# Refining an antibody Fv against an ester cyclase

The target is an ester cyclase from *Neoroseomonas eburnea*, or possibly one domain of it. The site lies mostly on β-strands, with adjoining loops and a little helix.

Target sequence: MARIRAAFPDWREEIEEVVFEADRIVVRYVSTGTQDGPFLDRPPSGAKVRVDGISIFRIADGRIAEQWCLIDDLAFFQQIRQGAG

Starting Fv: VH: DVQLQESGPSLVKPSQTLSLTCSVTGDSIERGIWSWIRKFPGNRLEYMGFVIGDIFVYYNPSLKSRISITRDTSKNQYYLDLNSVTTEDTATYYCANLYLDYWGQGTLVTVSA VL: DIVLTQSPATLSVTPGNSVSLSCRASQSVSNYLHWYQQKSHESPRLLIKYASTLESGIPSRFSGSGSGTDFTLSINSVETEDFGMYFCQQTGGNNMTFGGGTKLEIK

Co-folded model of the target and the binder:
Amino acid sequence: MARIRAAFPDWREEIEEVVFEADRIVVRYVSTGTQDGPFLDRPPSGAKVRVDGISIFRIADGRIAEQWCLIDDLAFFQQIRQGAG
Amino acid sequence: DVQLQESGPSLVKPSQTLSLTCSVTGDSIERGIWSWIRKFPGNRLEYMGFVIGDIFVYYNPSLKSRISITRDTSKNQYYLDLNSVTTEDTATYYCANLYLDYWGQGTLVTVSA
Amino acid sequence: DIVLTQSPATLSVTPGNSVSLSCRASQSVSNYLHWYQQKSHESPRLLIKYASTLESGIPSRFSGSGSGTDFTLSINSVETEDFGMYFCQQTGGNNMTFGGGTKLEIK
């Protein structure tokens, strides 16, 4: 998390959908940011990225006990390589 | 037992930013899911948004351009900032967990010149 | 946005009688509908989650039913401590919304 914010100071993740089922919370979200710093040995590009993701949280005793996530890394890296496609 | 307490100004002028703090005791906020709700005069409730972890935020679309929900796990607090307030933002503000089974006492914020 | 319409707006009842409160959703929320009680000068309290599941510590005279768009909160043999506001809330859409509330008052 700290590494992404160093390169993308405006990084944010916004939940688009929430599903509540038993002890699970499923969120579909979008991560956005602008590459204003170096990231993975790539210089600042000014690229504006928009990346979809899904996280599943298991809740126990009112707390997050587990998290599983899937993020569209390919779209993320393609947008960085293309310099704000 | 988990307890939540709102704090902040009771009076805010139009166009300013309304900033509230929720202090949580009895458990760490690190793994919780924390929300803000408000109750307008006339008993209408509006779910404002929540934060999961450090960075996952949900905001009510009607507030999306003006709202920020953040947290500080070292102080065991989370925060509401509502920008560019008008008299229509006058309401009692509550902090609560996502499942709304733990609520703060509420704090009345009046927006008036 | 999913609109929740609660009816009636005010319900007057003599303690000991039973009542039902209605919440209707503008589109299906499946069973993702929850009921809250708020007494004067208090914070809301969760009563029923997922349409019909009674929250721990809530008296068994409260019950919930319904699915999709039509939901009911029932109170069998109303007690004096039950008077106050009742709100439904949905979590089945992208935003979470509340109904306008029903005031339960003594007849």

Numbering is sequential along each chain. Binder residues are marked VH or VL, and unmarked residues belong to the target. Every structure here, and every gain, loss or tie, is a computational estimate rather than a measurement. Each step modifies the incumbent, the best design so far.

## 1. VH L98I

VH L98I is predicted to strengthen binding and is carried forward. In CDR-H3, the leucine touches F20, while the isoleucine touches both F20 and I25. Its β-branched shape presumably fits this hydrophobic patch better.

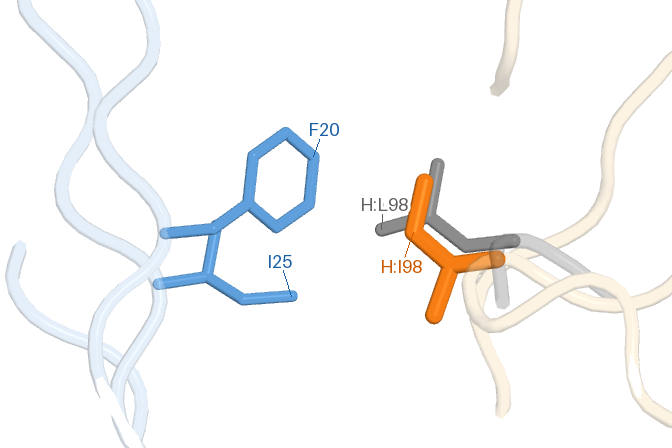
VH L98I beside F20 and I25, with the old side chain gray, the new one orange and target residues blue. The close-ups each come from a single predicted structure, whose polar contacts are dashed; the text goes by what most predictions agree on, which may be fewer bonds.

## 2. VH I52N/Y58H

With VH I52N/Y58H, the modelled binder falls far behind the incumbent. In CDR-H2, VH I52 lies against F57 and VH Y58 against I15, but the variant cannot be placed reliably. Putting more polar groups on a greasy surface is probably costly, though either substitution could be responsible.

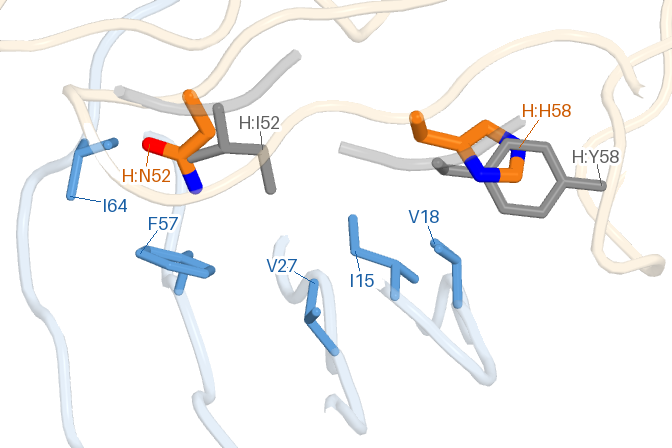
VH I52N/Y58H with I15, V18 and F57.

## 3. VH D27S/Y99G

The predicted affinity with VH D27S/Y99G trails the incumbent's. Serine cannot make the salt bridge from VH D27 in CDR-H1 to R63, and glycine lacks the ring that VH Y99 in CDR-H3 rests on I59. Either loss could matter, and the variant's position is uncertain.

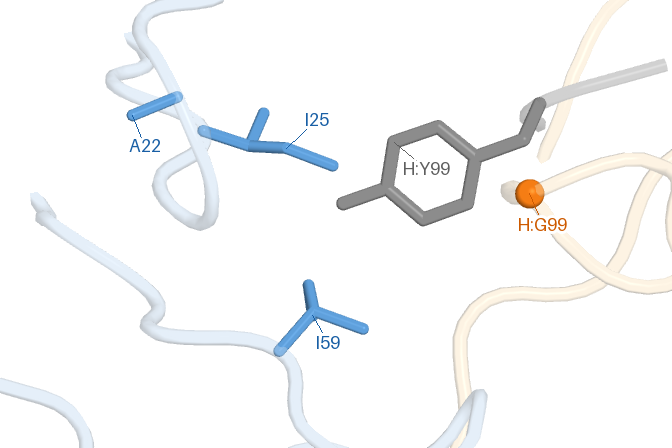
VH Y99G with A22, I25 and I59.

## 4. VH Y99F

VH Y99F probably makes no difference to predicted binding, so the tyrosine stays. Phenylalanine keeps I59 and adds F20, D23 and I25. Elsewhere, VL Y50 gains a hydrogen bond to the A22 backbone, while VH V57 loses its backbone bond to E13. The hydroxyl appears dispensable.

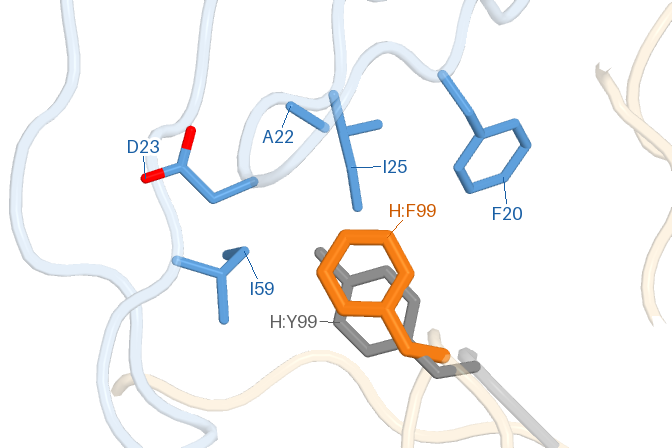
VH Y99F with F20, D23, I25 and I59.

## 5. VH I52F

VH I52F greatly weakens predicted binding. The isoleucine's contact with F57 gives way to a complex with no dependable geometry. Since phenylalanine is also hydrophobic, I infer that size and shape matter here.

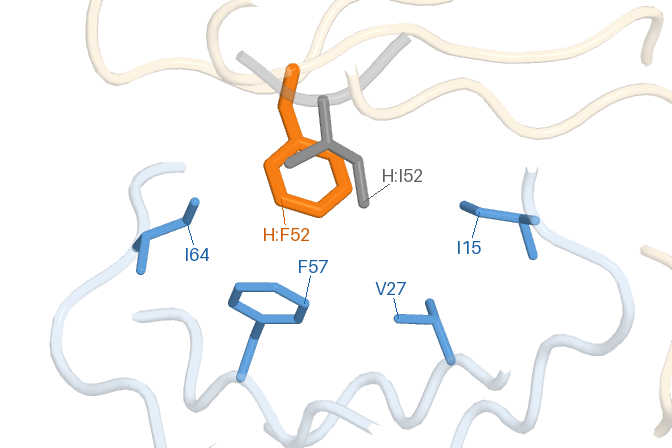
VH I52F with I15, V27, F57 and I64.

## 6. VH F50R/I52L

With VH F50R/I52L, the binder is computed to underperform the incumbent badly, and again no clear docking emerges. VH F50 covers I15 and V18, an unwelcoming place for a charge, and leucine may not fit against F57 as isoleucine does. The effects cannot be separated.

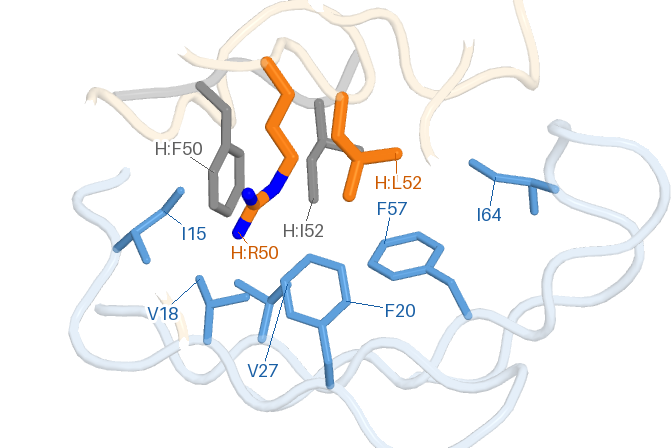
VH F50R/I52L with I15, V18 and F57.

## 7. VH V57S/Y99P

The expected affinity with VH V57S/Y99P is below the incumbent's. VH V57 pairs its backbone with E13 and I15, as a neighbouring strand would, whereas serine only grazes I15. Proline just brushes I59 and G62, and VH I98 leaves F20 and I25. Serine's lower strand propensity and proline's constrained backbone are both plausible causes.

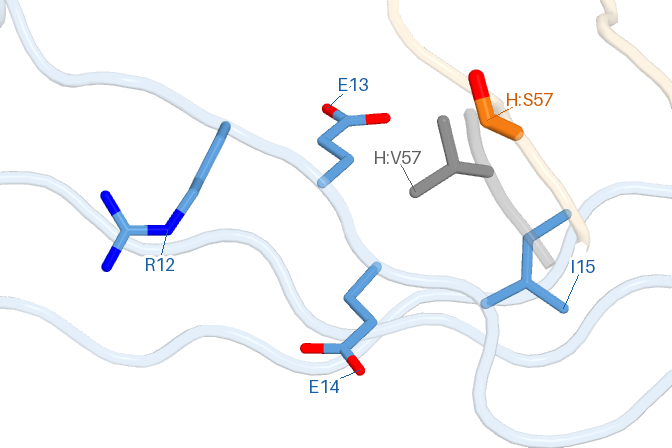
VH V57S with E13, E14 and I15.

## 8. VH I55R/F56L

VH I55R/F56L is predicted to improve binding greatly and becomes the incumbent. At VH 56, leucine keeps the phenylalanine's contacts with E13, I15 and Y29 and adds F57, suggesting that a smaller, flexible side chain seats better. At VH 55, arginine trades contacts with M1 and E13 for R5, a like charge, which hardly explains a gain. VH Y58 also reaches V18, and VH Y99 reaches F20. Neither substitution can take sole credit.

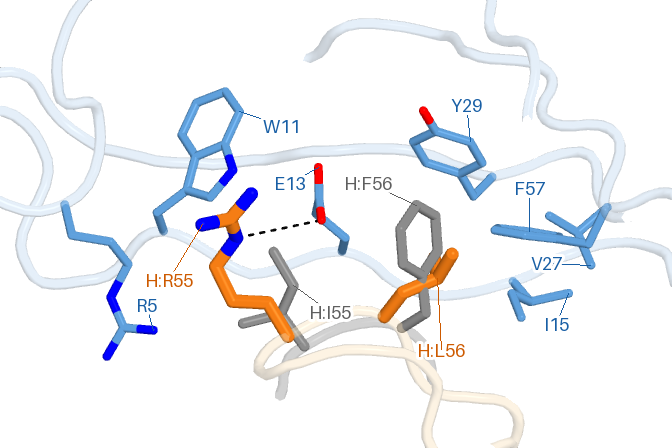
VH I55R/F56L with R5, E13, I15, Y29 and F57.

## 9. VL T91S/N94S

VL T91S/N94S leaves predicted binding essentially unchanged and is not kept. In CDR-L3, VL S91 touches F20 as the threonine does. VL N94 only skims V18, whereas serine hydrogen-bonds to that backbone and contacts E17, with no net benefit in this pairing.

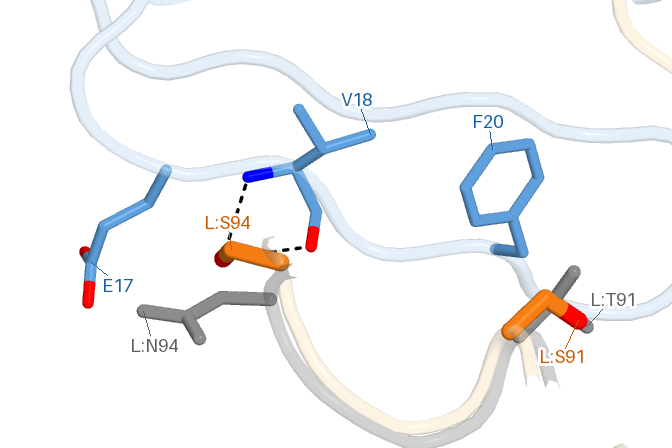
VL T91S/N94S with E17, V18 and F20.

## 10. VH D54E/Y99M

With VH D54E/Y99M, the modelled binder underperforms the incumbent. VH D54 is marginally in touch with R5, and glutamate finds no stable partner. Methionine keeps I59 but exchanges F20 for I25, perhaps a poor replacement for a flat ring. CDR-H2 also loses the VH L56 contact with F57 and the VH V57 backbone bond to E13.

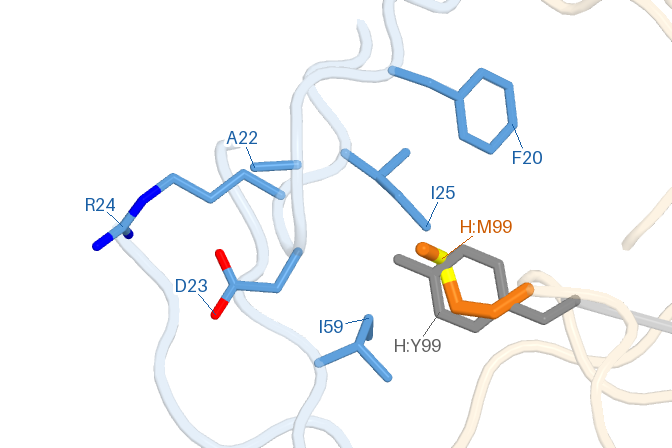
VH Y99M with F20, I25 and I59.

## 11. VH Y59T and VL Y32K

The predicted affinity with VH Y59T and VL Y32K roughly equals the incumbent's, and neither is kept. In CDR-L1, lysine turns the tyrosine's hydrogen bond with E21 into a salt bridge and also bonds to the F20 backbone. Threonine gives up a faint contact with E14, while VH L56 loses F57 and VH V57 its bond to E13. These changes may cancel.

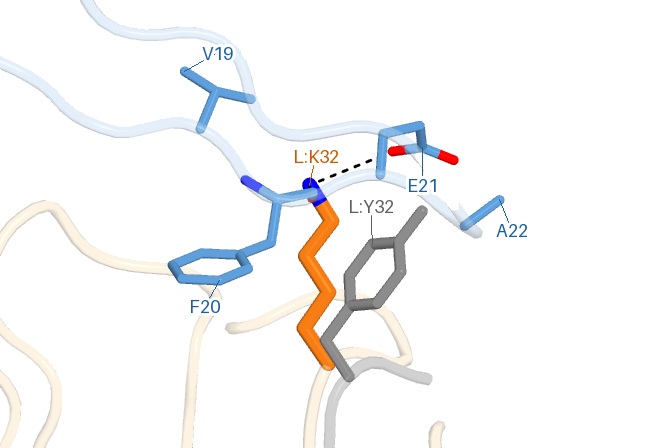
VL Y32K with F20 and E21.

## 12. VH R55G and VL M96Q

In the model, VH R55G with VL M96Q probably impairs binding. Glycine relieves the like-charge approach to R5 but holds no lasting contact, and VH L56 slips off F57. Glutamine still meets F20, though with a polar amide in place of methionine's thioether. A looser CDR-H2 or poorer hydrophobic cover could account for the drop.

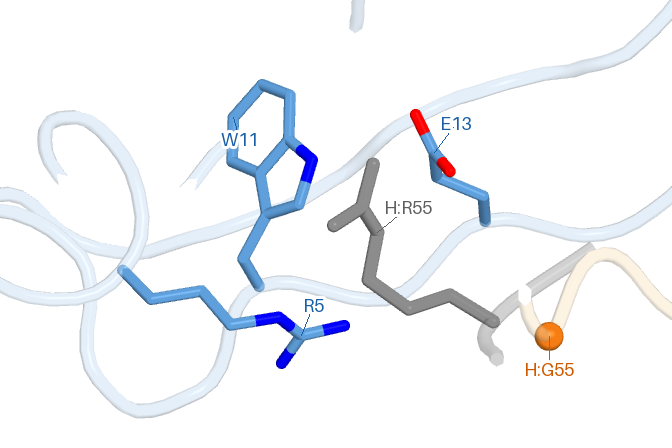
VH R55G with R5, W11 and E13.

## 13. VH Y58V/Y99L

VH Y58V/Y99L sharply weakens predicted binding. Valine still touches I15 and V18, while leucine keeps I59 but loses F20. Nearby, VH F50 leaves I15, and VH V57 loses its backbone pairing with E13 and I15. One or both rings may help hold the binder in register with that strand.

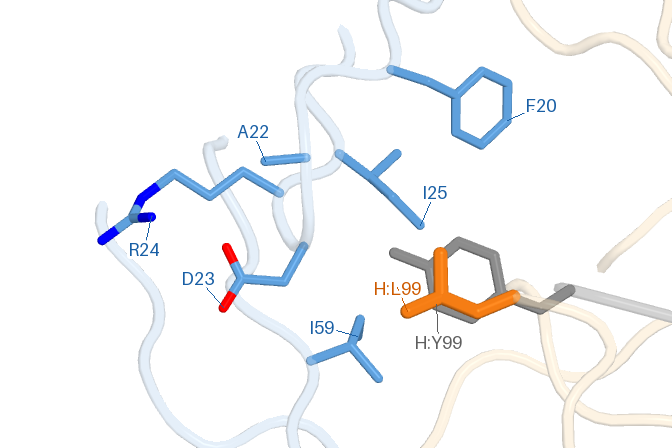
VH Y99L with F20, I25 and I59.

## 14. VH L56H and VL Y32I

With VH L56H and VL Y32I, the binder is expected to do worse than the incumbent. Histidine hydrogen-bonds to E13 but abandons the leucine's hydrophobic partners I15 and F57. Isoleucine touches F20 but cannot hydrogen-bond to E21 as tyrosine does. Each seems to give up the chemistry its position suits.

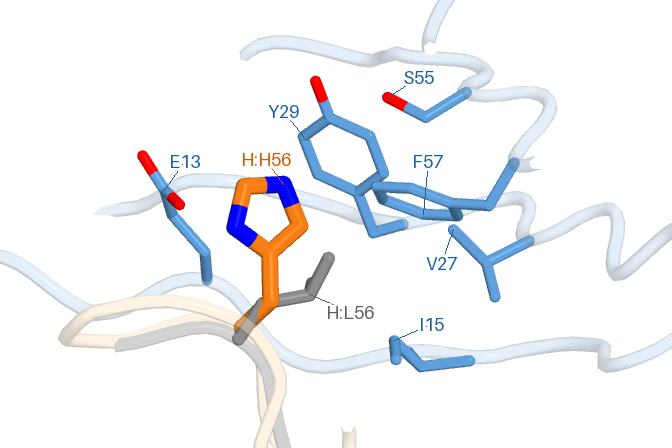
VH L56H with E13, I15, Y29 and F57.

## 15. VH G32H/I98L

The computed affinity with VH G32H/I98L falls short of the incumbent's. In CDR-H1, glycine lightly touches G62 and I64; histidine bonds to the G62 backbone and meets R63, while VH R31 moves close to that like charge. The other substitution reverses step 1, yet leucine now reaches both F20 and I25, so any isoleucine advantage is subtler than contact alone.

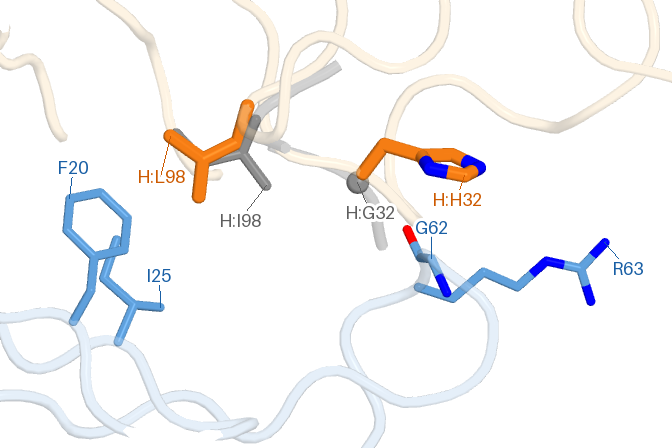
VH G32H/I98L with F20, I25, G62 and R63.

## 16. VH G32F/L56W

VH G32F/L56W probably impairs binding, by the model's estimate. Phenylalanine adds contact with G62 and R63 where glycine has little. Tryptophan retains I15, Y29 and F57 but loses E13, and VH Y58 comes off V18. Extra bulk at either position may shift the loops.

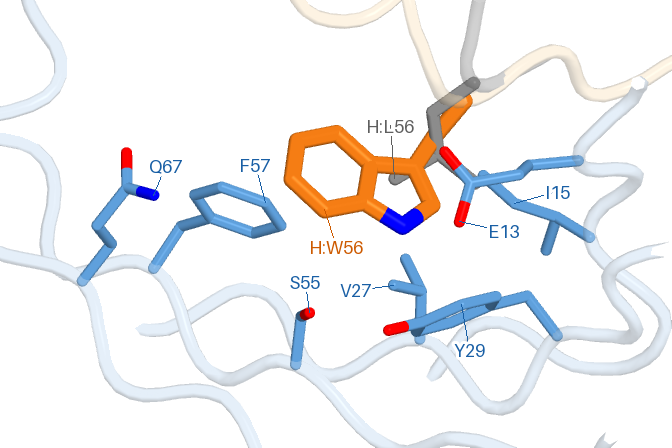
VH L56W with E13, I15, Y29 and F57.

## 17. VL Y32K/N94S

VL Y32K/N94S strengthens predicted binding and is carried forward. Lysine again replaces the tyrosine's hydrogen bond to E21 with a salt bridge and bonds to the F20 backbone. Serine again improves on asparagine's glancing contact, bonding to the V18 backbone and touching E17. Elsewhere, VH D54 forms a salt bridge with R5, and VH R55 pairs its backbone with E13. Each substitution has appeared in a neutral pair, so either they cooperate or their earlier partners masked a benefit.

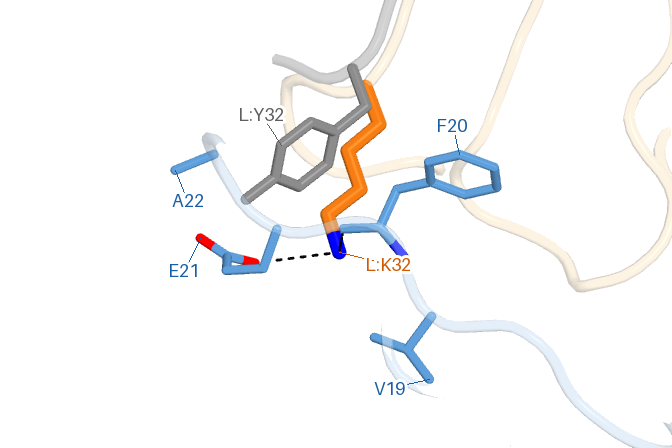
VL Y32K with F20 and E21.

## 18. VH D54E and VL T91S

With VH D54E and VL T91S, the modelled binder performs like the incumbent, which stays. Glutamate preserves the salt bridge to R5 and serine the contact with F20, although VH R55 loses its backbone bond to E13. Both conservative substitutions appear tolerated here.

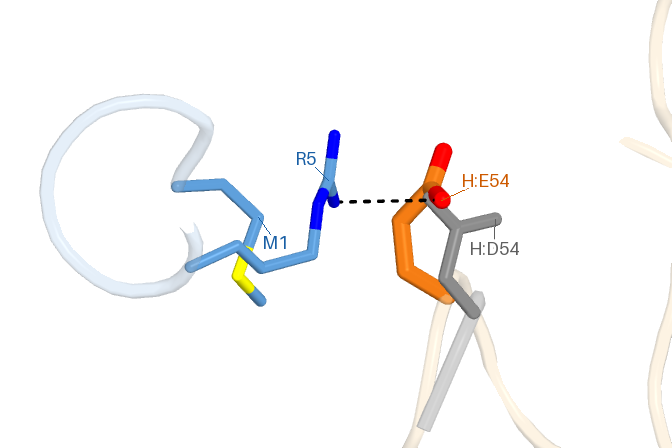
VH D54E with M1 and R5.

## The resulting design

The best design comes from step 17 and carries VH I55R/F56L/L98I and VL Y32K/N94S. Its interface is confidently modelled, and it is predicted to bind far better than the starting Fv.

Final Fv: VH: DVQLQESGPSLVKPSQTLSLTCSVTGDSIERGIWSWIRKFPGNRLEYMGFVIGDRLVYYNPSLKSRISITRDTSKNQYYLDLNSVTTEDTATYYCANIYLDYWGQGTLVTVSA VL: DIVLTQSPATLSVTPGNSVSLSCRASQSVSNKLHWYQQKSHESPRLLIKYASTLESGIPSRFSGSGSGTDFTLSINSVETEDFGMYFCQQTGGSNMTFGGGTKLEIK

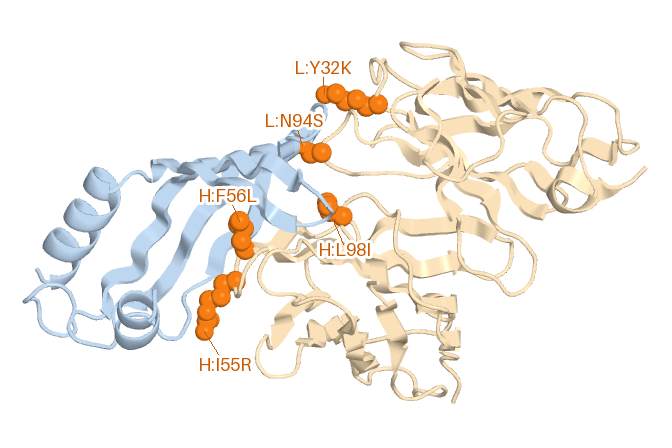
The final complex, with the target pale blue, the binder pale orange and side chains that differ from the start as orange spheres.

## What the target wants

The predictions favor backbone pairing between CDR-H2 and the strand at E13 and I15, supported by well-fitted hydrophobic side chains. That means valine at VH 57, isoleucine at VH 52 against F57, rings at VH 50 and 58 over I15 and V18, and leucine at VH 56 among I15, Y29 and F57. The patch of F20, I25 and I59 suits isoleucine at VH 98 and tyrosine or phenylalanine at VH 99, with VL M96 alongside F20.

At the rim, they favor acids at VH 27 and 54 facing R63 and R5, and lysine at VL 32 facing E21, together with serine at VL 94 by the V18 backbone. Arginine at VH 55, which bonds to the W11 backbone in the final model, is accommodated despite R5.

The predictions argue against replacing VH I52, losing the ring at VH 99, putting polar groups on the hydrophobic patches, and adding bulk at VH 32 or 56. Only the VH 52 warning rests on a single substitution; the others are inferred from pairs.